# A nanobody against an Ignatzschineria transporter, one side chain at a time

The starting design is a nanobody that lies across several strands and neighbouring loops of a transporter from Ignatzschineria, using its framework as well as its CDR loops.

Target sequence: MQKVSARNQLVGKVSAIFEGSVNNEVIVTLDNGDELVTVITKQSCSTLDIAIGTKVMAIIKAPWVVLASPDCQWQFSARNQFEGTITSVMEGAVNSTIHFTTSKGLTLCAVVTNESVEGMGLEKGKDILGLVKASSIILATEKH

Starting nanobody: EVQLVESGGGLVQAGGSLRLSCVASGITLSDEDIAWYRQPPGNERDWVATIFGDDIILADSVKGRFTVSRDNAKNTLYLQMNSLEPEDTATYYCWDQDGGIWGQGTLVTVSS

Modelled complex:
């Protein structure tokens, strides 16, 4: 049972690729229908043989998921903005693990400080916005 | 090796009730994010409900009518559907998010 250490391991298929000069924008449609925007170097795309239809696992560390209030006055540059509802809050010694579920049923895990939980009033049933930078997502493909 | 098998679907009159089961093998359901989805004829799959640990969340369209429970000894997830409407007609699936595994589905037909 060897697993990657990240809390978010999301299976899907590559649905679009937009080539840039240094990096490619790789769109992944997850098994539940949600979409992810990723930014991967051209070399990595080549090494992993990424093409439309390629099965991938998207890896997102829970601390890299930023939570914002849906009524926040700011607009965000993060390409992935998941609207959802908090399904659990698990308090640790200094940090809390937050699970939230999108309208299409994808559950994501964020790790935030206990101060953030208190300051934002994070609790089960609260609507939340999860922010994930496209460049923070690691893509993996199956080994041959 | 990981398998999800839904059962309990059938024909039911509007206003009736039905309980669906999702039996898992190769995983322990209490350790997983498990969800119910449904696919109405000719439409996309819609999320119905998710269970994570003891926490349950339902889609707005089924709140007050559907409930979710789990029997850990039988490694089985249940979807209790009450006050069924013709719009609830769909193939119902369970989904293991971590494994990316879908069951084969069970058909529910609600007649008027």

All structures and binding effects here are computed, and none is measured. Residues are numbered sequentially along each chain, not by an antibody scheme.

CDR2 covers the strands, with F52 against target H99 and I57 on target T85, T87 and T101. Its D55 rests on target T87 and S88 and forms a salt bridge with target K124. D33 of CDR1 meets target T107, while Q97 of CDR3 lies against target L106 and T107 and hydrogen bonds to the latter's backbone. Framework residues Y37 and W47, with W95 of CDR3, cover the target loops around N32 and K104.

Each variant is made from the best design so far, called the parent sequence, and is compared with it.

## CDR2 and CDR3 across the target's strands

The first variant combines I57L and Q97Y, and predicted affinity falls sharply. In the parent sequence, I57 covers the target's threonine patch and Q97 holds the backbone of target T107. The variant cannot be placed reliably, so there are no new contacts to inspect, and the pair does not tell us which substitution is responsible.

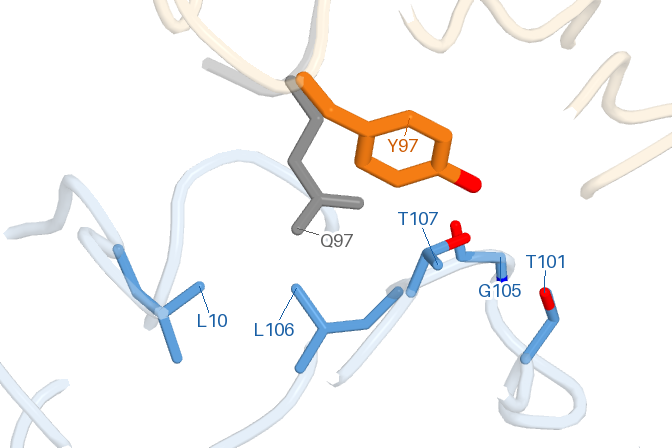
Q97Y is laid onto the earlier design's pose near target T101, L106 and T107, with the old side chain gray, the new one orange and target residues blue. These views use one predicted model apiece and draw its polar contacts as dashes; the text goes by what most predictions agree on, which may be fewer bonds.

Q97L alone is expected to hurt badly. Leucine could in principle lie against target L106, but its side chain cannot replace the hydrogen bond to target T107. No dependable pose emerges, which suggests that nonpolar contact is not enough here.

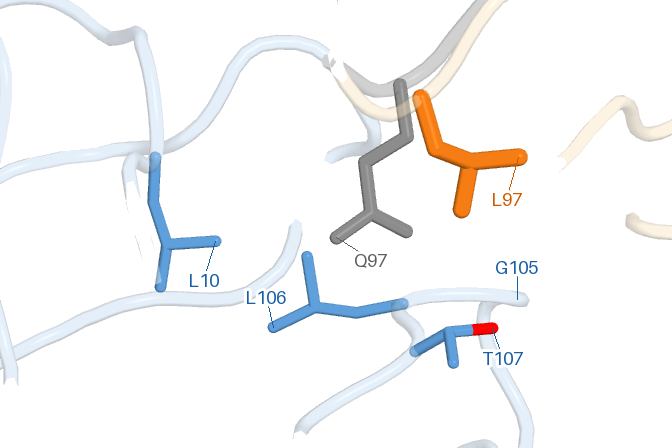
Q97L is overlaid on the earlier pose beside target L10, G105, L106 and T107.

With F52L and D55T together, the predicted effect is negative. The ring that met target H99 and the charge that paired with target K124 are both removed, and the nanobody's position becomes uncertain. Either loss could contribute.

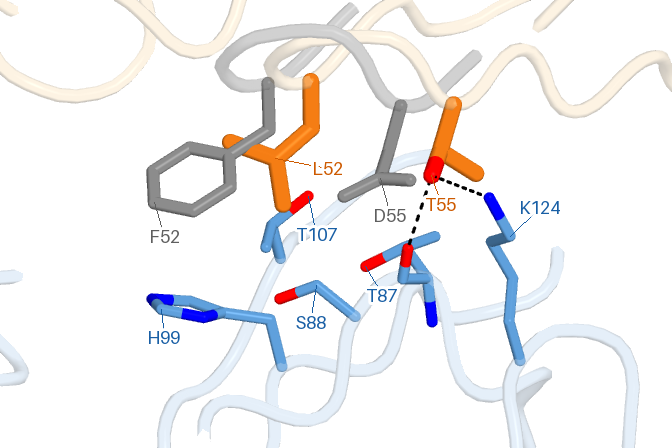
F52L and D55T are shown with target T87, S88, H99, T107 and K124.

Pairing F52S with G100K leaves predicted affinity about the same. S52 has no stable partner where F52 met target H99, while K100 reaches target V11 from a position that only grazed target D31. Elsewhere, binder W47 gains target S103, but binder D33, I57 and Q97 lose target T107, T85 and L106, respectively. Gains may offset losses, or the ring at 52 may matter little. Neither substitution is kept.

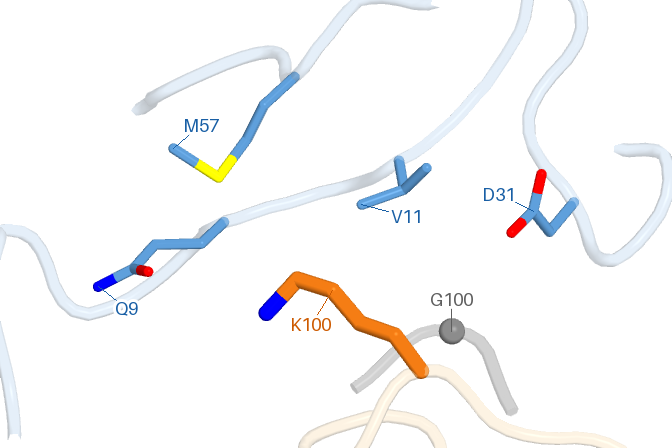
G100K is shown with target Q9, V11, D31 and M57.

The predicted effect of I57V is roughly neutral. The shorter valine keeps target T87 but no longer reaches T85 or T101, so those contacts seem to add little. The parent sequence retains isoleucine.

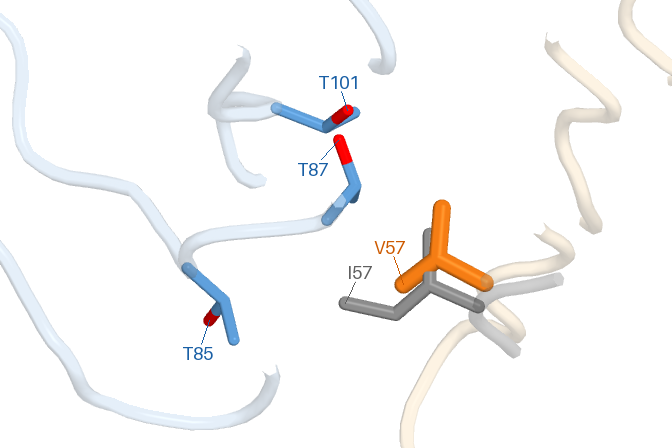
I57V is shown beside target T85, T87 and T101.

Q97E makes predicted affinity fall steeply, and no reliable placement is found. Glutamate has nearly the shape of glutamine, but it is charged and lacks the amide NH2. A likely reading is that Q97 donates a hydrogen bond to the backbone carbonyl of target T107, which a carboxylate cannot do.

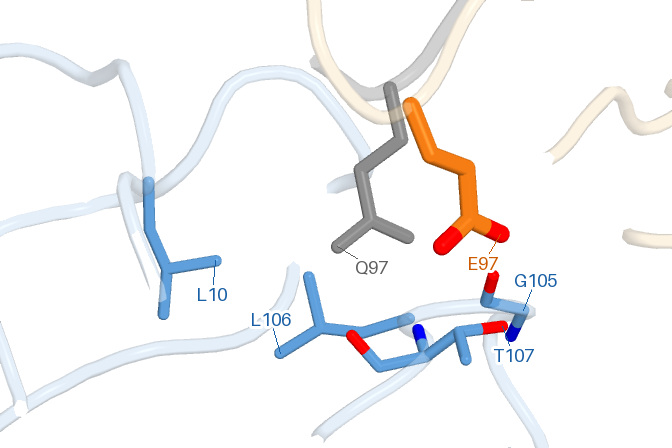
Q97E is laid onto the earlier pose near target L10, G105, L106 and T107.

For D33Q with Q97M, the predicted effect is strongly negative. Both original residues touch target T107, and the variant has no trustworthy pose. Methionine is flexible like glutamine but has no side-chain donor, which fits the same reading, although D33Q may share the blame.

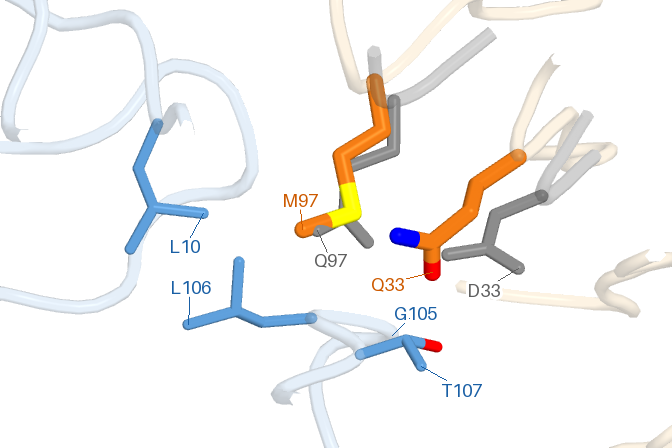
D33Q and Q97M are shown with target L10, G105, L106 and T107.

Combining D55S with Q97M is also expected to hurt greatly. This removes the groups behind both the salt bridge to target K124 and the hydrogen bond to target T107, and the binding geometry is left unresolved. Q97M is the common suspect in this pair and the previous one, but neither isolates it.

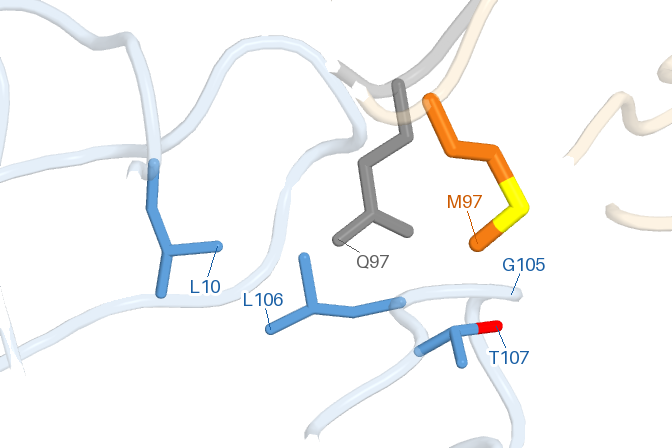
Q97M is superposed on the earlier pose beside target L10, G105, L106 and T107.

When Q97Y is made by itself, predicted affinity falls far below that of the parent sequence, again without a credible pose. The tyrosine is therefore enough to account for the first variant's result. Its hydroxyl can donate a hydrogen bond, but at the end of a bulky ring it probably cannot meet target T107 as the amide does.

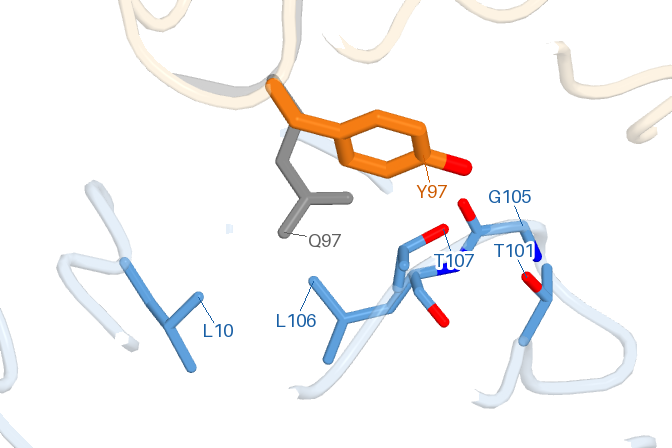
Q97Y is placed on the earlier pose among target L10, T101, G105, L106 and T107.

## CDR2 beside target H99 and K124

D55N is expected to hurt. Asparagine preserves the size of the aspartate that rests on target T87 and S88, but drops the charge that pairs with target K124. The pose becomes uncertain, and so conservative a substitution points to the charge as the useful feature.

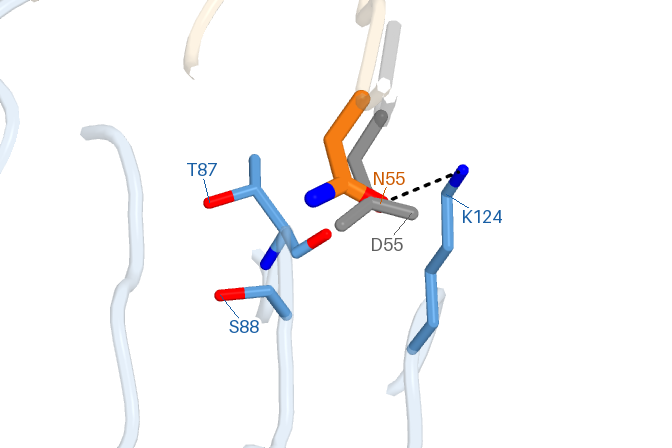
D55N is shown with target T87, S88 and K124.

With F52I and I56T together, predicted affinity rises. Where F52 met only target H99, I52 lies against T87, H99 and T107. Binder position 56, which scarcely reached target K124, now makes a backbone hydrogen bond to it. Meanwhile, binder D33 slips away from target T107, and binder Q97 loses target L106.

The branched isoleucine may fit this threonine-rich surface better than a flat ring, or T56 may let the loop settle closer to the lysine. Their contributions cannot be separated, and both are carried into the new parent sequence.

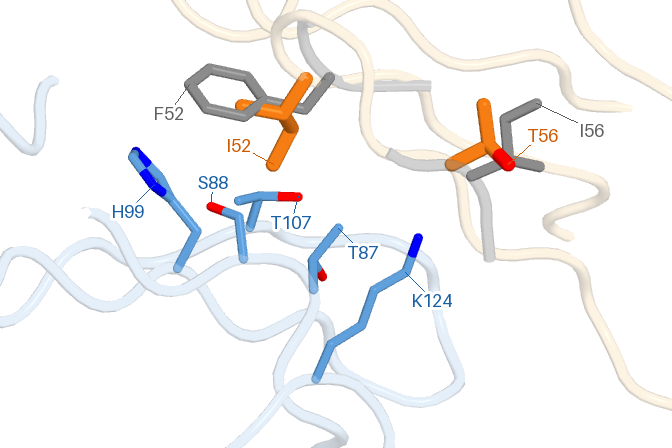
F52I and I56T are shown with target T87, S88, H99, T107 and K124.

On this background, D55Q has a negative predicted effect. Glutamine still reaches target K124, but a hydrogen bond replaces the salt bridge, and the contacts with target T87 and S88 disappear. Taken with D55N, this suggests that a neutral amide of either length is a poor substitute for the carboxylate. D55 stays.

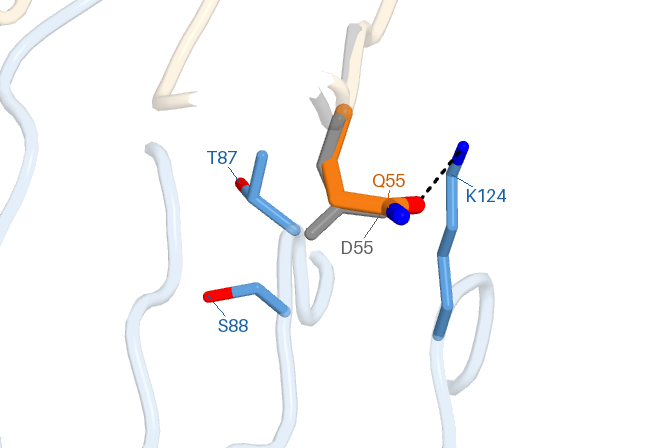
D55Q is shown beside target T87, S88 and K124.

## The CDR loops around target T107, V11 and the threonine patch

D33I makes predicted affinity rise sharply. The aspartate only skims target H99 and T107 in the parent sequence, whereas isoleucine sits against T107, which binder I52 gives up. Threonine offers a methyl group as well as a hydroxyl, so it can suit a nonpolar neighbour. The gain plausibly comes from that packing, perhaps helped by removing an unpaired charge from the interface. I33 joins the parent sequence.

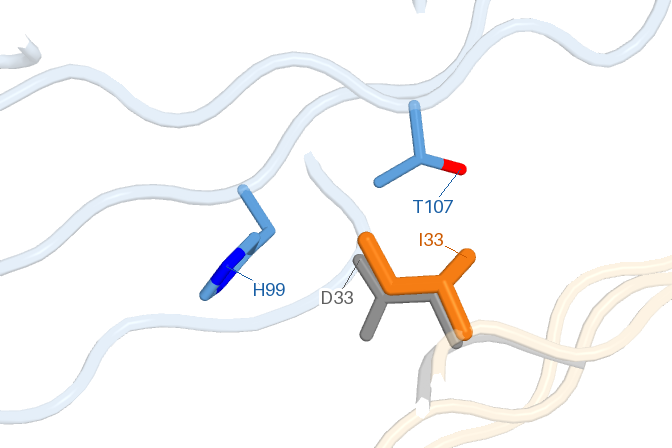
D33I is shown with target H99 and T107.

G99I is expected to make little difference. Glycine and isoleucine alike only brush target V11, so the added bulk apparently finds nothing useful to cover. The substitution is not carried forward.

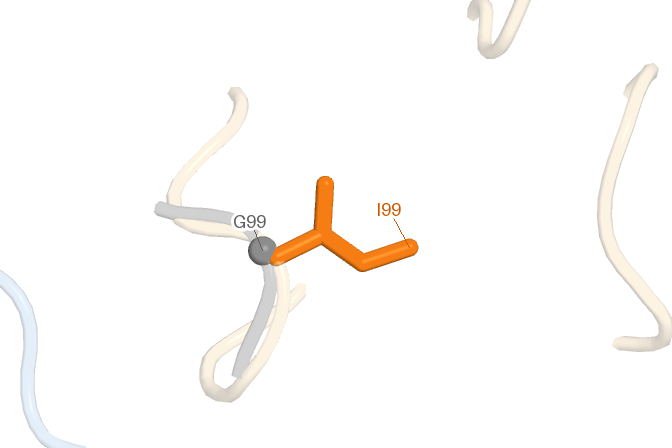
G99I is shown with no target residue close enough to be drawn.

Predicted affinity falls with I33S. The small serine hardly reaches target T107, and although binder I52 regains that contact, it does not make up the difference. Serine is uncharged too, so removing the aspartate's charge seems insufficient to explain the advantage of I33. Its nonpolar bulk probably counts.

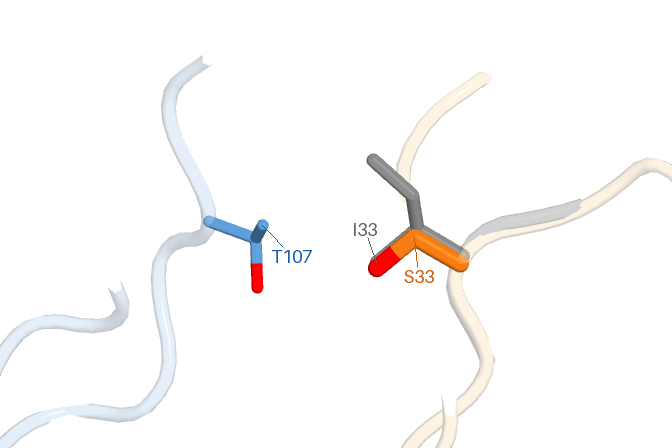
I33S is shown next to target T107.

I57F is expected to hurt. Phenylalanine keeps target T85 and T87 but loses T101, and binder D55 loses its contact with target T87. Valine also gave up T101, on the earlier background, at no evident cost, so that loss alone is an unlikely explanation. More probably the large ring fits poorly and disturbs the nearby aspartate. I57 is retained.

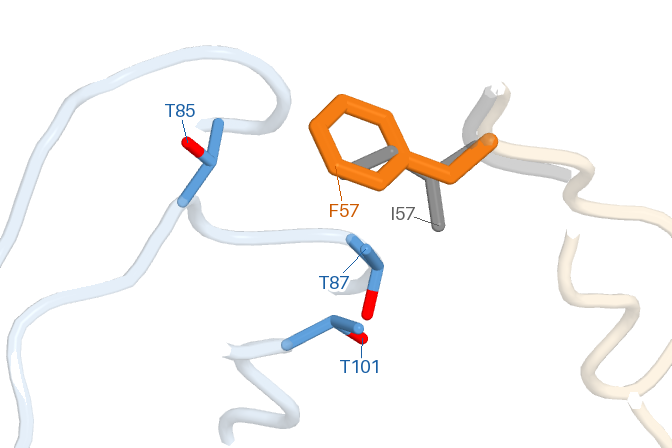
I57F is shown with target T85, T87 and T101.

## The interface as a whole

The best design carries D33I, F52I and I56T, and its predicted affinity is far above that of the starting nanobody.

Final nanobody: EVQLVESGGGLVQAGGSLRLSCVASGITLSDEIIAWYRQPPGNERDWVATIIGDDTILADSVKGRFTVSRDNAKNTLYLQMNSLEPEDTATYYCWDQDGGIWGQGTLVTVSS

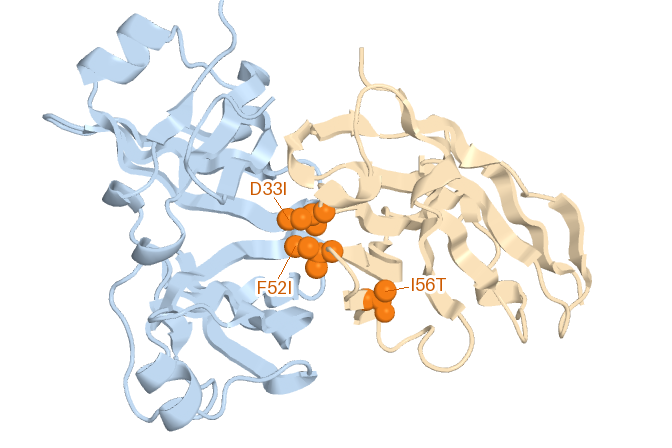
The whole final complex is shown with the target pale blue, the binder pale orange and the side chains that differ from the start as orange spheres.

The predictions favor a binder with two polar anchors: glutamine at 97 for the backbone of target T107, and aspartate at 55 for target K124. Around them they favor branched aliphatic side chains, with isoleucine at 33 against target T107 and isoleucine or valine at 57 on the threonine patch. I52, against target H99, is favored as a pair with T56, although the backbone hydrogen bond from 56 is not among the final design's contacts.

The target's loops are held by binder Y37 and R45, which hydrogen bond to the backbones of target K104 and D31, and by the rings of binder W47 and W95. These positions were never varied, so their preferences are unknown.

The predictions argue most strongly against replacing the amide at binder position 97 with an aliphatic, aromatic or acidic side chain. They also disfavor neutralizing 55, putting serine or aspartate at 33, and enlarging 57 to phenylalanine. Extra nonpolar bulk is expected to help where it fits against the target, as at 33, and to do little at the rim, as at 99.